Substitutions in a minibinder against a PNKP phosphatase domain protein

Target, a polynucleotide kinase PNKP phosphatase domain-containing protein from Drexlerviridae (possibly a single domain of it): MIYVFDIDGTIANNEHRSHLLPSSDLHLTSSWKDYNKACSGDSPIIPMIKMMNALAESSQVYIMTSRSDEVEWRTLEWLQDNDVEYDSIYMRSRHDNRKDYKIKEEWLNEISGGYKGNVVIFEDNPKVIKHLRSRGYTVMAVCEYEELPKDCESHGE

Starting binder, 80 residues: SARAQRQALALFNRSVVNIKKLKRSIRRLKASSDGEDREDDRRLIKVKERYIKSSIRRLRGVDAGPAVPRYLRKIKRLEQ

The predicted pose of the binder on its target:
């Protein structure tokens, strides 16, 4: 089995930095720079991390995040400080302006070789969940939103 | 059990590959840091070194059965 975890809204609570969400040019990765740089202050979602660590004892566990690789050291430090166990991490290149679900589908194809029957994805973003399910992936929605969160709306082209 | 040992060995081997990738990344960062990204590069090196240390500690706790002496030698090389 292969388990894939998002970070923002899945194992990290990012609500404290919502005031840093970009107000223009939402399709550009560079517009998210201040929002992403505040990730060091995220609080851990402890039950999700504990479940992730239990799965890592016997299975391959990947992290796939749309965070820009400009915050790679901040992200790696946060993961280590919160005792998150995983085999590999995929981060958006700071030069990549594509939609979250496009980038994540590409990475998923790389790790699965196209075989979806042993992959489970944990994700909170409704648009990513809907797209990946439409592509035949098993996706565990980690929460249900009454309204689409602002941070889920519009990163990428 | 034999199944549990095979699983532990698979996890061990994946961790070794990841540690080697981290070491290569650190060497590249040290060799070619430019001025604007130099502080971020130093932070990234420090975090990756911390990851290597904690990963090696975890590998020493893995029960590899008959392969333990071979894996202890591999761990020693990774610590260098």
């Amino acid at each position: 089995m292969i388990y894939v975890f998002d970070i923002d809204g899945t194992i990290a609570n990012n609500e404290h930095r919502s005031h840093l969400l970009p107000s223009s040019d939402l399709h550009l990765t560079s517009s998210w720079k201040d929002y992403n740089k505040a990730c060091s202050g995220d609080s851990p979602i402890i039950p999700m991390i504990k479940m992730m660590n239990a799965l890592a004892e016997s299975s391959q566990v990947y992290i796939m995040t749309s965070r820009s690789d400009e915050v790679e050291w901040r992200t790696l430090e946060w993961l280590q400080d919160n005792d998150v166990e995983y085999d590999s991490i995929y981060m958006r290149s700071r030069h990549d302006n594509r939609k979250d679900y496009k980038i994540k589908e590409e990475w998923l194809n790389e790790i699965s070789g196209g075989y979806k029957g042993n992959v489970v994805i944990f994700e909170d973003n409704p648009k990513v969940i809907k797209h990946l399910r439409s592509r035949g992936y098993t996706v565990m929605a980690v929460c249900e939103y009454e309204e689409l969160p602002k941070d889920c709306e519009s990163h990428g082209e | 059990s034999a199944r549990a040992q095979r699983q532990a060995l698979a996890l061990f081997n994946r961790s070794v590959v990841n540690i080697k990738k981290l070491k290569r990344s650190i060497r590249r960062l040290k060799a070619s840091s430019d001025g604007e990204d130099r502080e971020d590069d130093r932070r990234l090196i420090k975090v990756k070194e911390r990851y290597i240390k904690s990963s090696i500690r975890r590998l020493r706790g893995v029960d590899a059965g008959p392969a333990v002496p071979r894996y202890l030698r591999k761990i020693k090389r990774l610590e260098q």

The site includes a target helix on which W73, L76 and Q80 lie among the acidic E72, E77 and D81, followed by a loop carrying E85, Y86 and D87. Binder helix 2 lies along that helix, using D40, R43, L44, V47, K48, R50 and Y51. From binder helix 1, R14 and N18 reach target D87.

The structures and binding effects described here, however plausible, are computed predictions, not measurements. Each mutant is compared with the parent sequence, meaning the best design so far, and its substitutions are kept only where stated. Residues belong to the binder unless identified as the target's.

1. What does D40->L/K48->R/R50->Q do in helix 2? Result: It is predicted to be very harmful. The mutant cannot be placed reliably on the target. In the parent sequence, D40 hydrogen-bonds to target W73, while K48 and R50 form salt bridges with target E72 and D81. Disturbing these pairings may explain the loss, though no single substitution can be blamed.

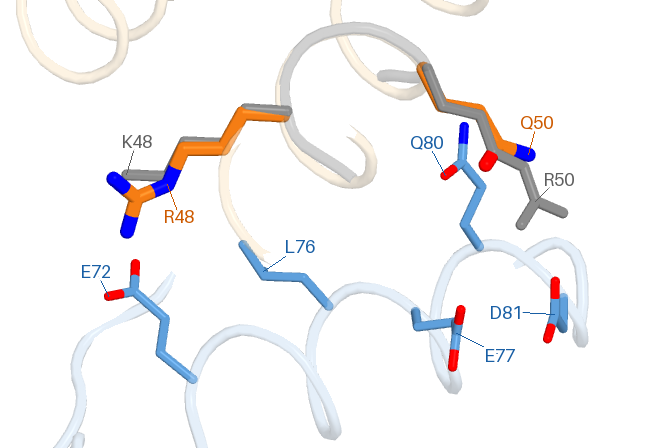
K48->R/R50->Q laid onto the parent pose, with old side chains gray, new ones orange, and target E72, L76, Q80 and D81 blue. Dashes in these pictures mark polar contacts in a single prediction; the text goes by what most predictions agree on, which may be fewer bonds.

2. How does Y51->I fare? Result: The calculation favors it, and it joins the parent sequence. Tyrosine rests against target L76, Q80 and Y86, hydrogen-bonding to Y86 and the L76 backbone. Isoleucine keeps only the packing with target L76 and Q80. Nearby, V47 gains contact with target W73, while R50 loses its hydrogen bonds to target Q80. A compact nonpolar side chain may let the helix settle more comfortably.

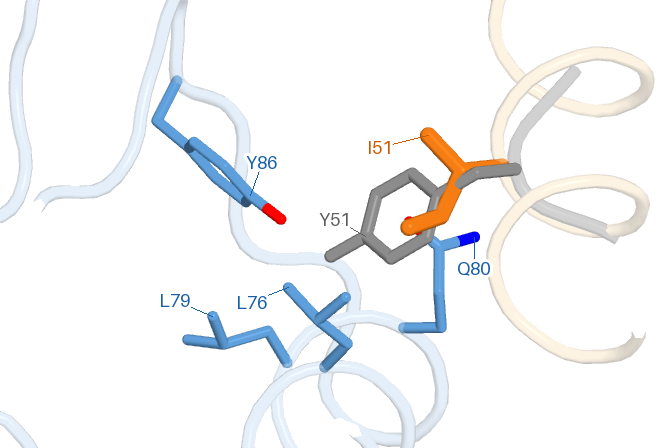
Y51->I beside target L76, L79, Q80 and Y86.

3. What follows from L44->I/R50->A/I51->F? Result: This mutant is strongly disfavored by the calculation. I44 retains leucine's contacts and adds target L76, but A50 loses target Q80 and D81, and F51 leaves target L76 and Q80 for Y86. The binder shifts, breaking helix 1's links to target D87. Both the missing charge and the bulkier ring could contribute.

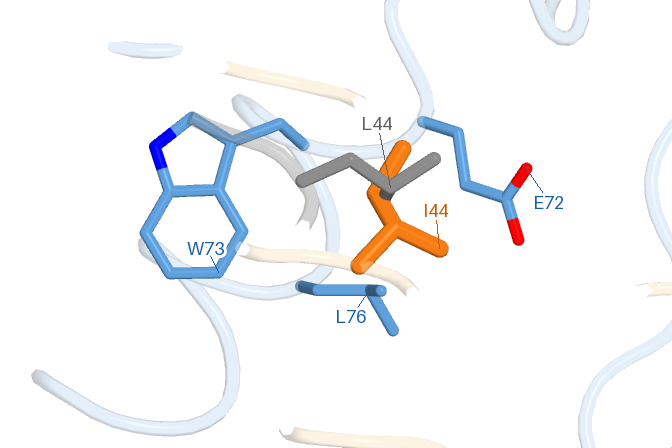
L44->I beside target E72, W73 and L76.

4. What is the effect of Q7->A/K48->Y/I51->Q? Result: The combination is predicted to be very harmful. Q7 has little contact to lose. Y48 replaces the salt bridge to target E72 with a hydrogen bond, and Q51 trades packing against target L76 and Q80 for a hydrogen bond to target Y86. The new bonds seem to be poor compensation.

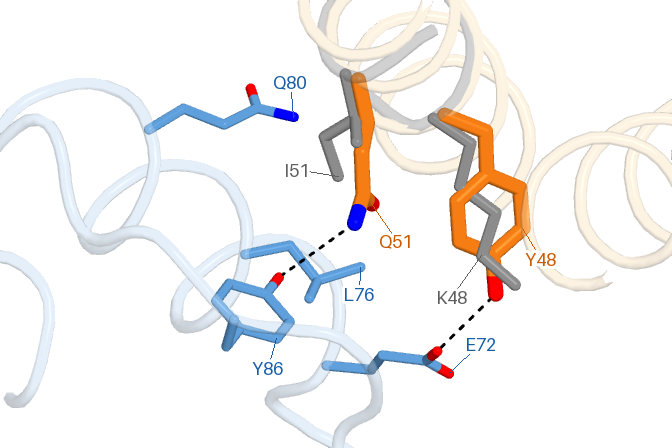
K48->Y/I51->Q with target E72, L76, Q80 and Y86.

5. How does R14->G/R50->L compare? Result: The calculation strongly disfavors it. No dependable pose emerges. The arginines' salt bridges to target D87 and D81 are no longer possible, and glycine may also destabilize helix 1.

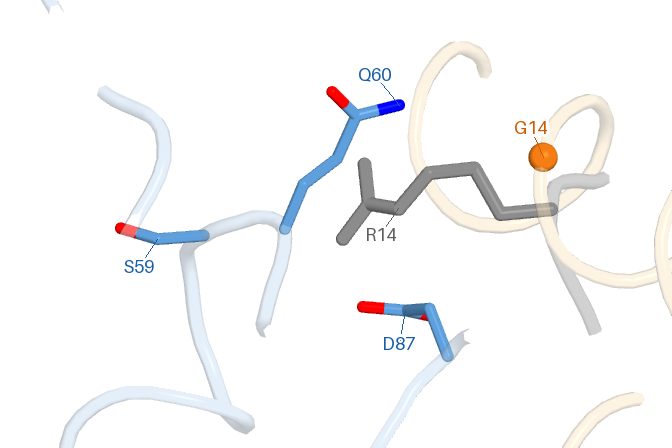
R14->G with target S59, Q60 and D87.

6. What happens with S25->T? Result: It is predicted to be harmless, with no real gain. Neither side chain at this helix 1 position makes lasting contact with the target, so the extra methyl group probably has little to act on.

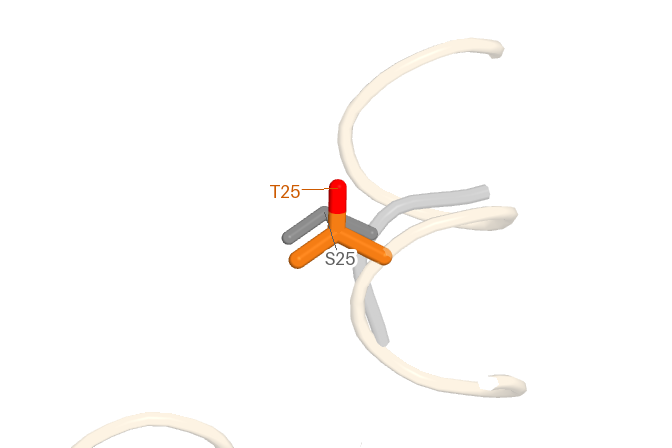
S25->T, with no target residue near enough to draw.

7. What does D40->M do? Result: This single substitution is predicted to be very harmful. Aspartate both touches and hydrogen-bonds to target W73, whereas the methionine mutant has no reliable placement. A short carboxylate can accept a hydrogen bond from an indole NH, a role that methionine would probably fill poorly.

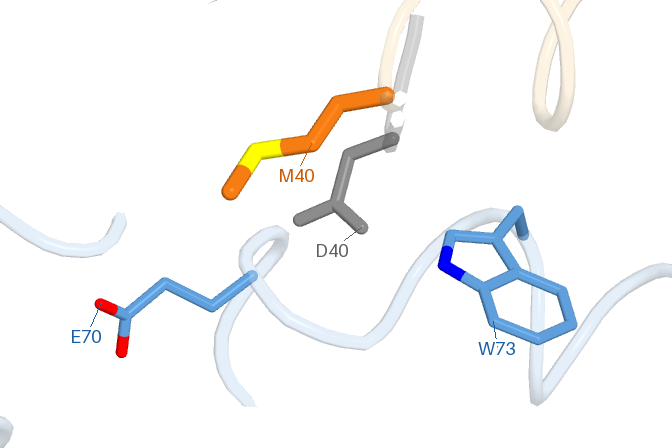
D40->M laid onto the parent pose, near target E70 and W73.

8. How does I26->K/R43->K fare? Result: The pair is predicted to be helpful, and both substitutions are kept. Position 26 stays out of contact, and K43 lies against target W73 as arginine does. Elsewhere, R3 gains a salt bridge to target E57, and R14 gains links to target E85 and the Y86 backbone. R14's packing with target Q60 and N18's bond to target D87 disappear. The benefit may be indirect, as contacts at the substituted positions do not explain it.

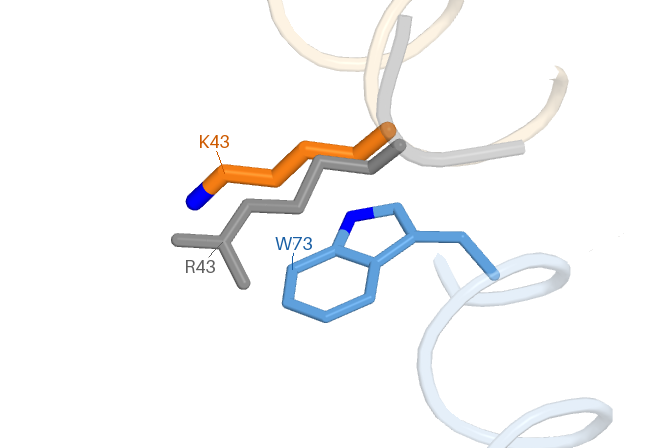
R43->K beside target W73.

9. What comes of A10->K in helix 1? Result: The calculation finds it neutral, so the parent sequence stays. Alanine only grazes target D87, while lysine forms a salt bridge with it and hydrogen-bonds to the backbone of target A56 and S59. The cost of desolvating and ordering a flexible lysine may cancel these gains.

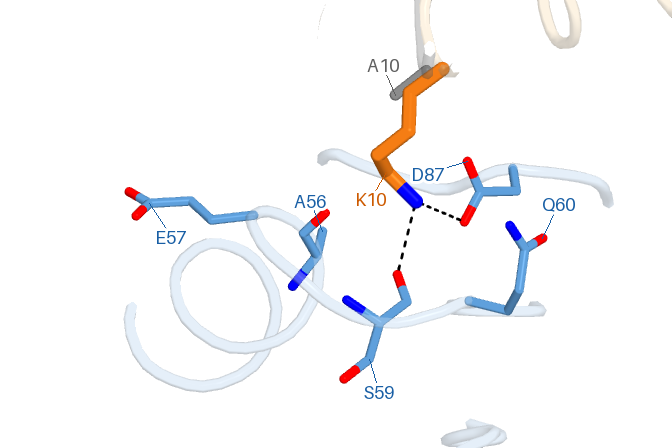
A10->K with target A56, S59 and D87.

10. What is the effect of D40->Y/K43->L/R50->H? Result: It is heavily disfavored by the calculation. The pose becomes uncertain, so new contacts cannot be read. The mutant replaces two partners of target W73 and the arginine paired with target D81. Losing D40 could be enough, judging from mutant 7.

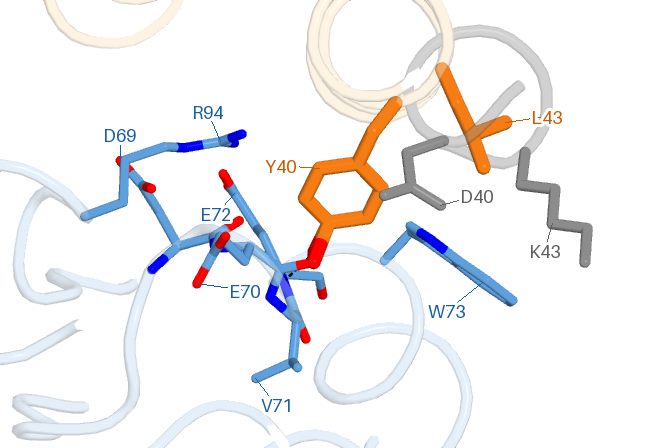
D40->Y/K43->L with target E70, E72, W73 and R94.

11. How does P66->D in helix 3 compare? Result: It is predicted to be harmless but no better. Neither proline nor aspartate engages the target, which probably explains the indifference.

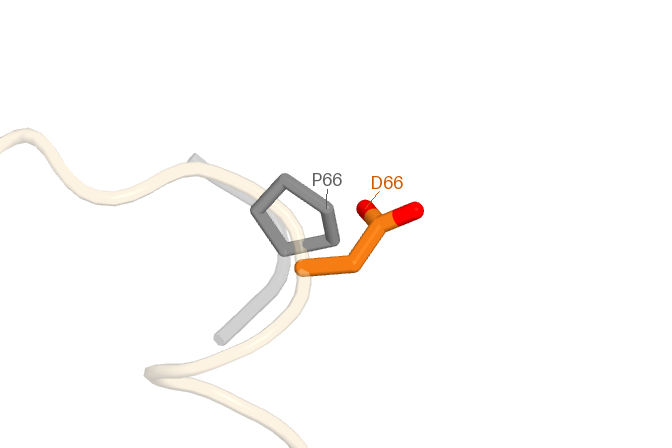
P66->D, with no target residue within drawing range.

12. What follows from K21->L/D37->E? Result: The mutant is predicted to be harmful. Leucine cannot make K21's hydrogen bonds to target S88 and the I89 backbone, and E37 loses D37's faint contact with target R94. R14 also loses its packing with target Y86 and its salt bridge to target D87. A looser hold on this region is a plausible cause, though either substitution could be responsible.

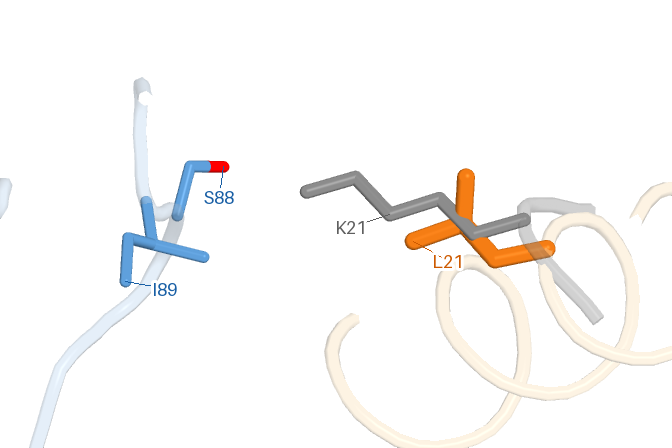
K21->L with target S88 and I89.

13. What does A10->K/K21->N/K48->L do? Result: It is favored by the calculation and becomes the parent sequence. K10 again reaches target A56, S59 and D87. N21 gives up the bonds to target S88 and I89, while L48 loses the salt bridge to target E72 and only brushes target L76. Since A10->K alone is neutral, the gain seems to need at least one of the other substitutions, for reasons the contacts leave unclear.

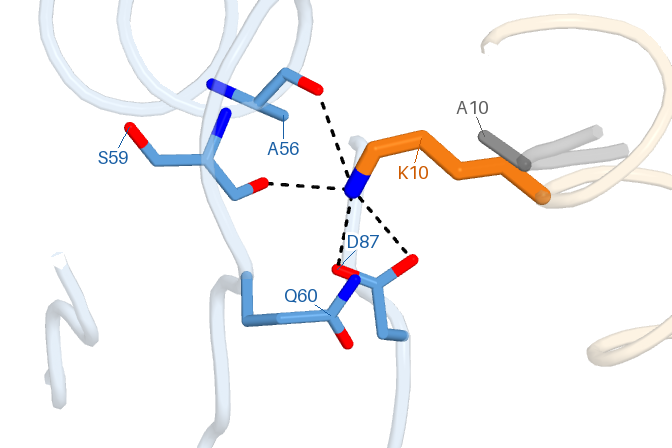
A10->K with target A56, S59, Q60 and D87.

14. What happens with L9->Q/R28->K in helix 1? Result: The predicted effect is neutral. Position 9 has no lasting contact either way. K28 approaches target R94, a like charge, while K10 gains packing with target D87. These effects may be small or may offset each other.

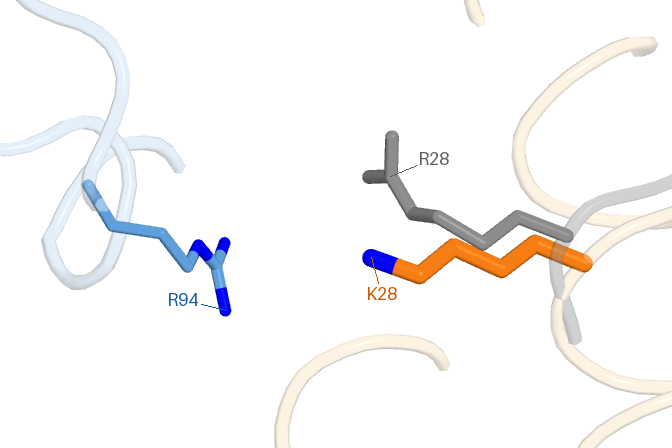
R28->K near target R94.

15. How does K20->H/N21->K fare? Result: The calculation neither favors nor disfavors it. Position 20 stays off the interface, the restored K21 pairs with target E72, and I51 regains contact with target L76. As in mutant 9, an added salt bridge need not improve predicted binding.

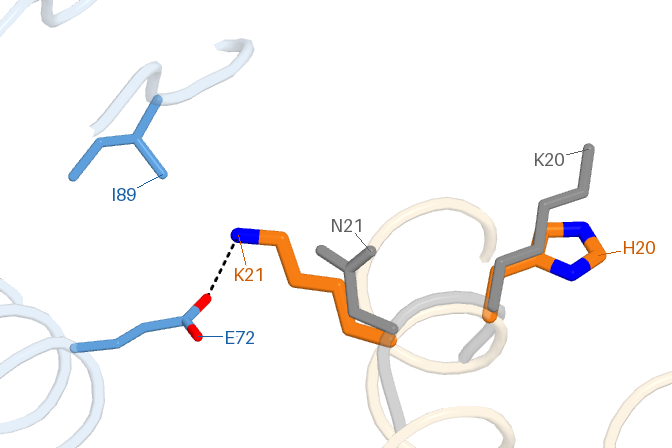
K20->H/N21->K with target E72 and I89.

16. What comes of K43->I/L44->Q? Result: It is predicted to be very harmful. I43 still touches target W73, and Q44 keeps leucine's contacts with target E72 and W73 while adding hydrogen bonds to both. However, salt bridges from K10 to target D87 and from E36 to target K33 are lost. Burying a polar amide or removing a positive charge near an acidic helix may be costly, but the pair cannot separate these explanations.

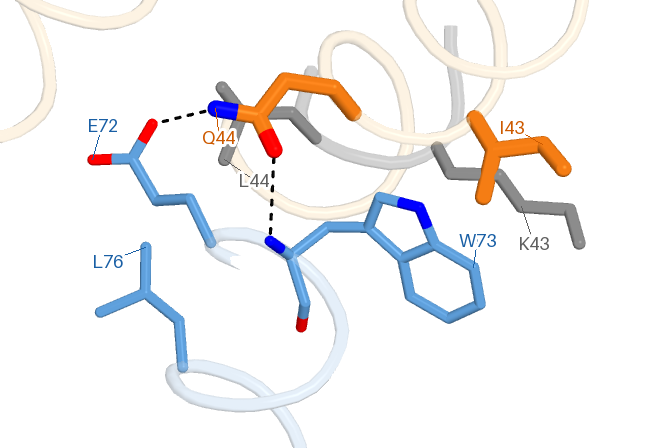
K43->I/L44->Q with target E72, W73 and L76.

17. What is the effect of K43->Y/R50->K/I51->H? Result: The calculation strongly disfavors this mutant. Y43 stays against target W73, and H51 contacts target L76 and Q80. K50 pairs with target E77, abandoning arginine's partners, target Q80 and D81. D40 loses its hydrogen bond to target W73, and K10 and R14 lose bonds to the target backbone. These disruptions plausibly outweigh the new contacts.

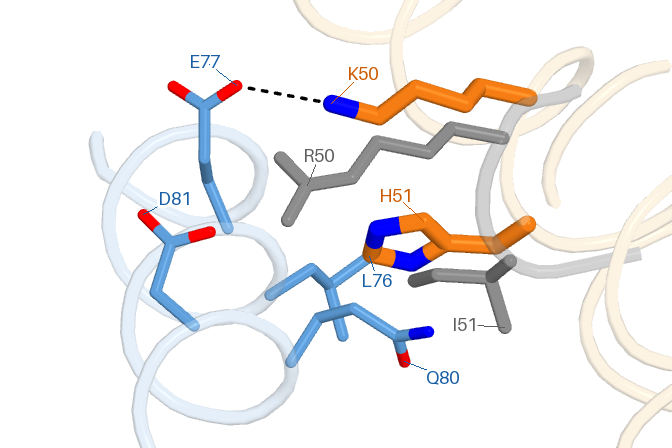
R50->K/I51->H with target L76, E77, Q80 and D81.

The best design is mutant 13, which the calculation strongly favors over the start. It carries A10->K/K21->N/I26->K/R43->K/K48->L/Y51->I.

Final sequence: SARAQRQALKLFNRSVVNIKNLKRSKRRLKASSDGEDREDDRKLIKVLERIIKSSIRRLRGVDAGPAVPRYLRKIKRLEQ

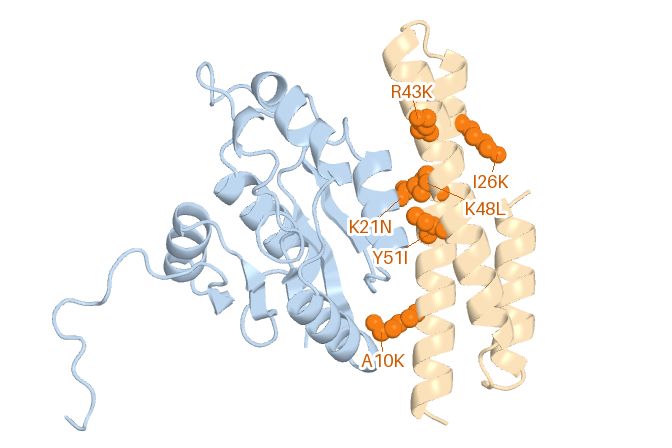
The final complex, with the target pale blue, the binder pale orange and side chains that differ from the start as orange spheres.

The predictions favor a binder whose helix 2 fits closely around target W73, L76 and Q80. The clearest evidence, from single substitutions, supports a short hydrogen-bond acceptor, aspartate, at position 40 and a compact nonpolar residue, isoleucine, at 51. Between them, the long side chain of K43 and the nonpolar L44 and V47 cover target W73. R50 reaches target Q80 and D81, and every mutant replacing it fares much worse, although always with other substitutions present.

Around this core, the favored design matches the target's charges. R3, K10, R14 and R58 meet target E57, E85 and D87, while E36 and D37 meet target K33, K37 and R94. Position 48 can do without its salt bridge, and positions 9, 20, 25, 28 and 66 tolerate the substitutions tried. The predictions argue against large uncharged residues at 40 and, less certainly, against glycine at 14, a polar residue at 44, or aromatic and polar residues at 51. They do not reward extra hydrogen bonds or salt bridges for their own sake.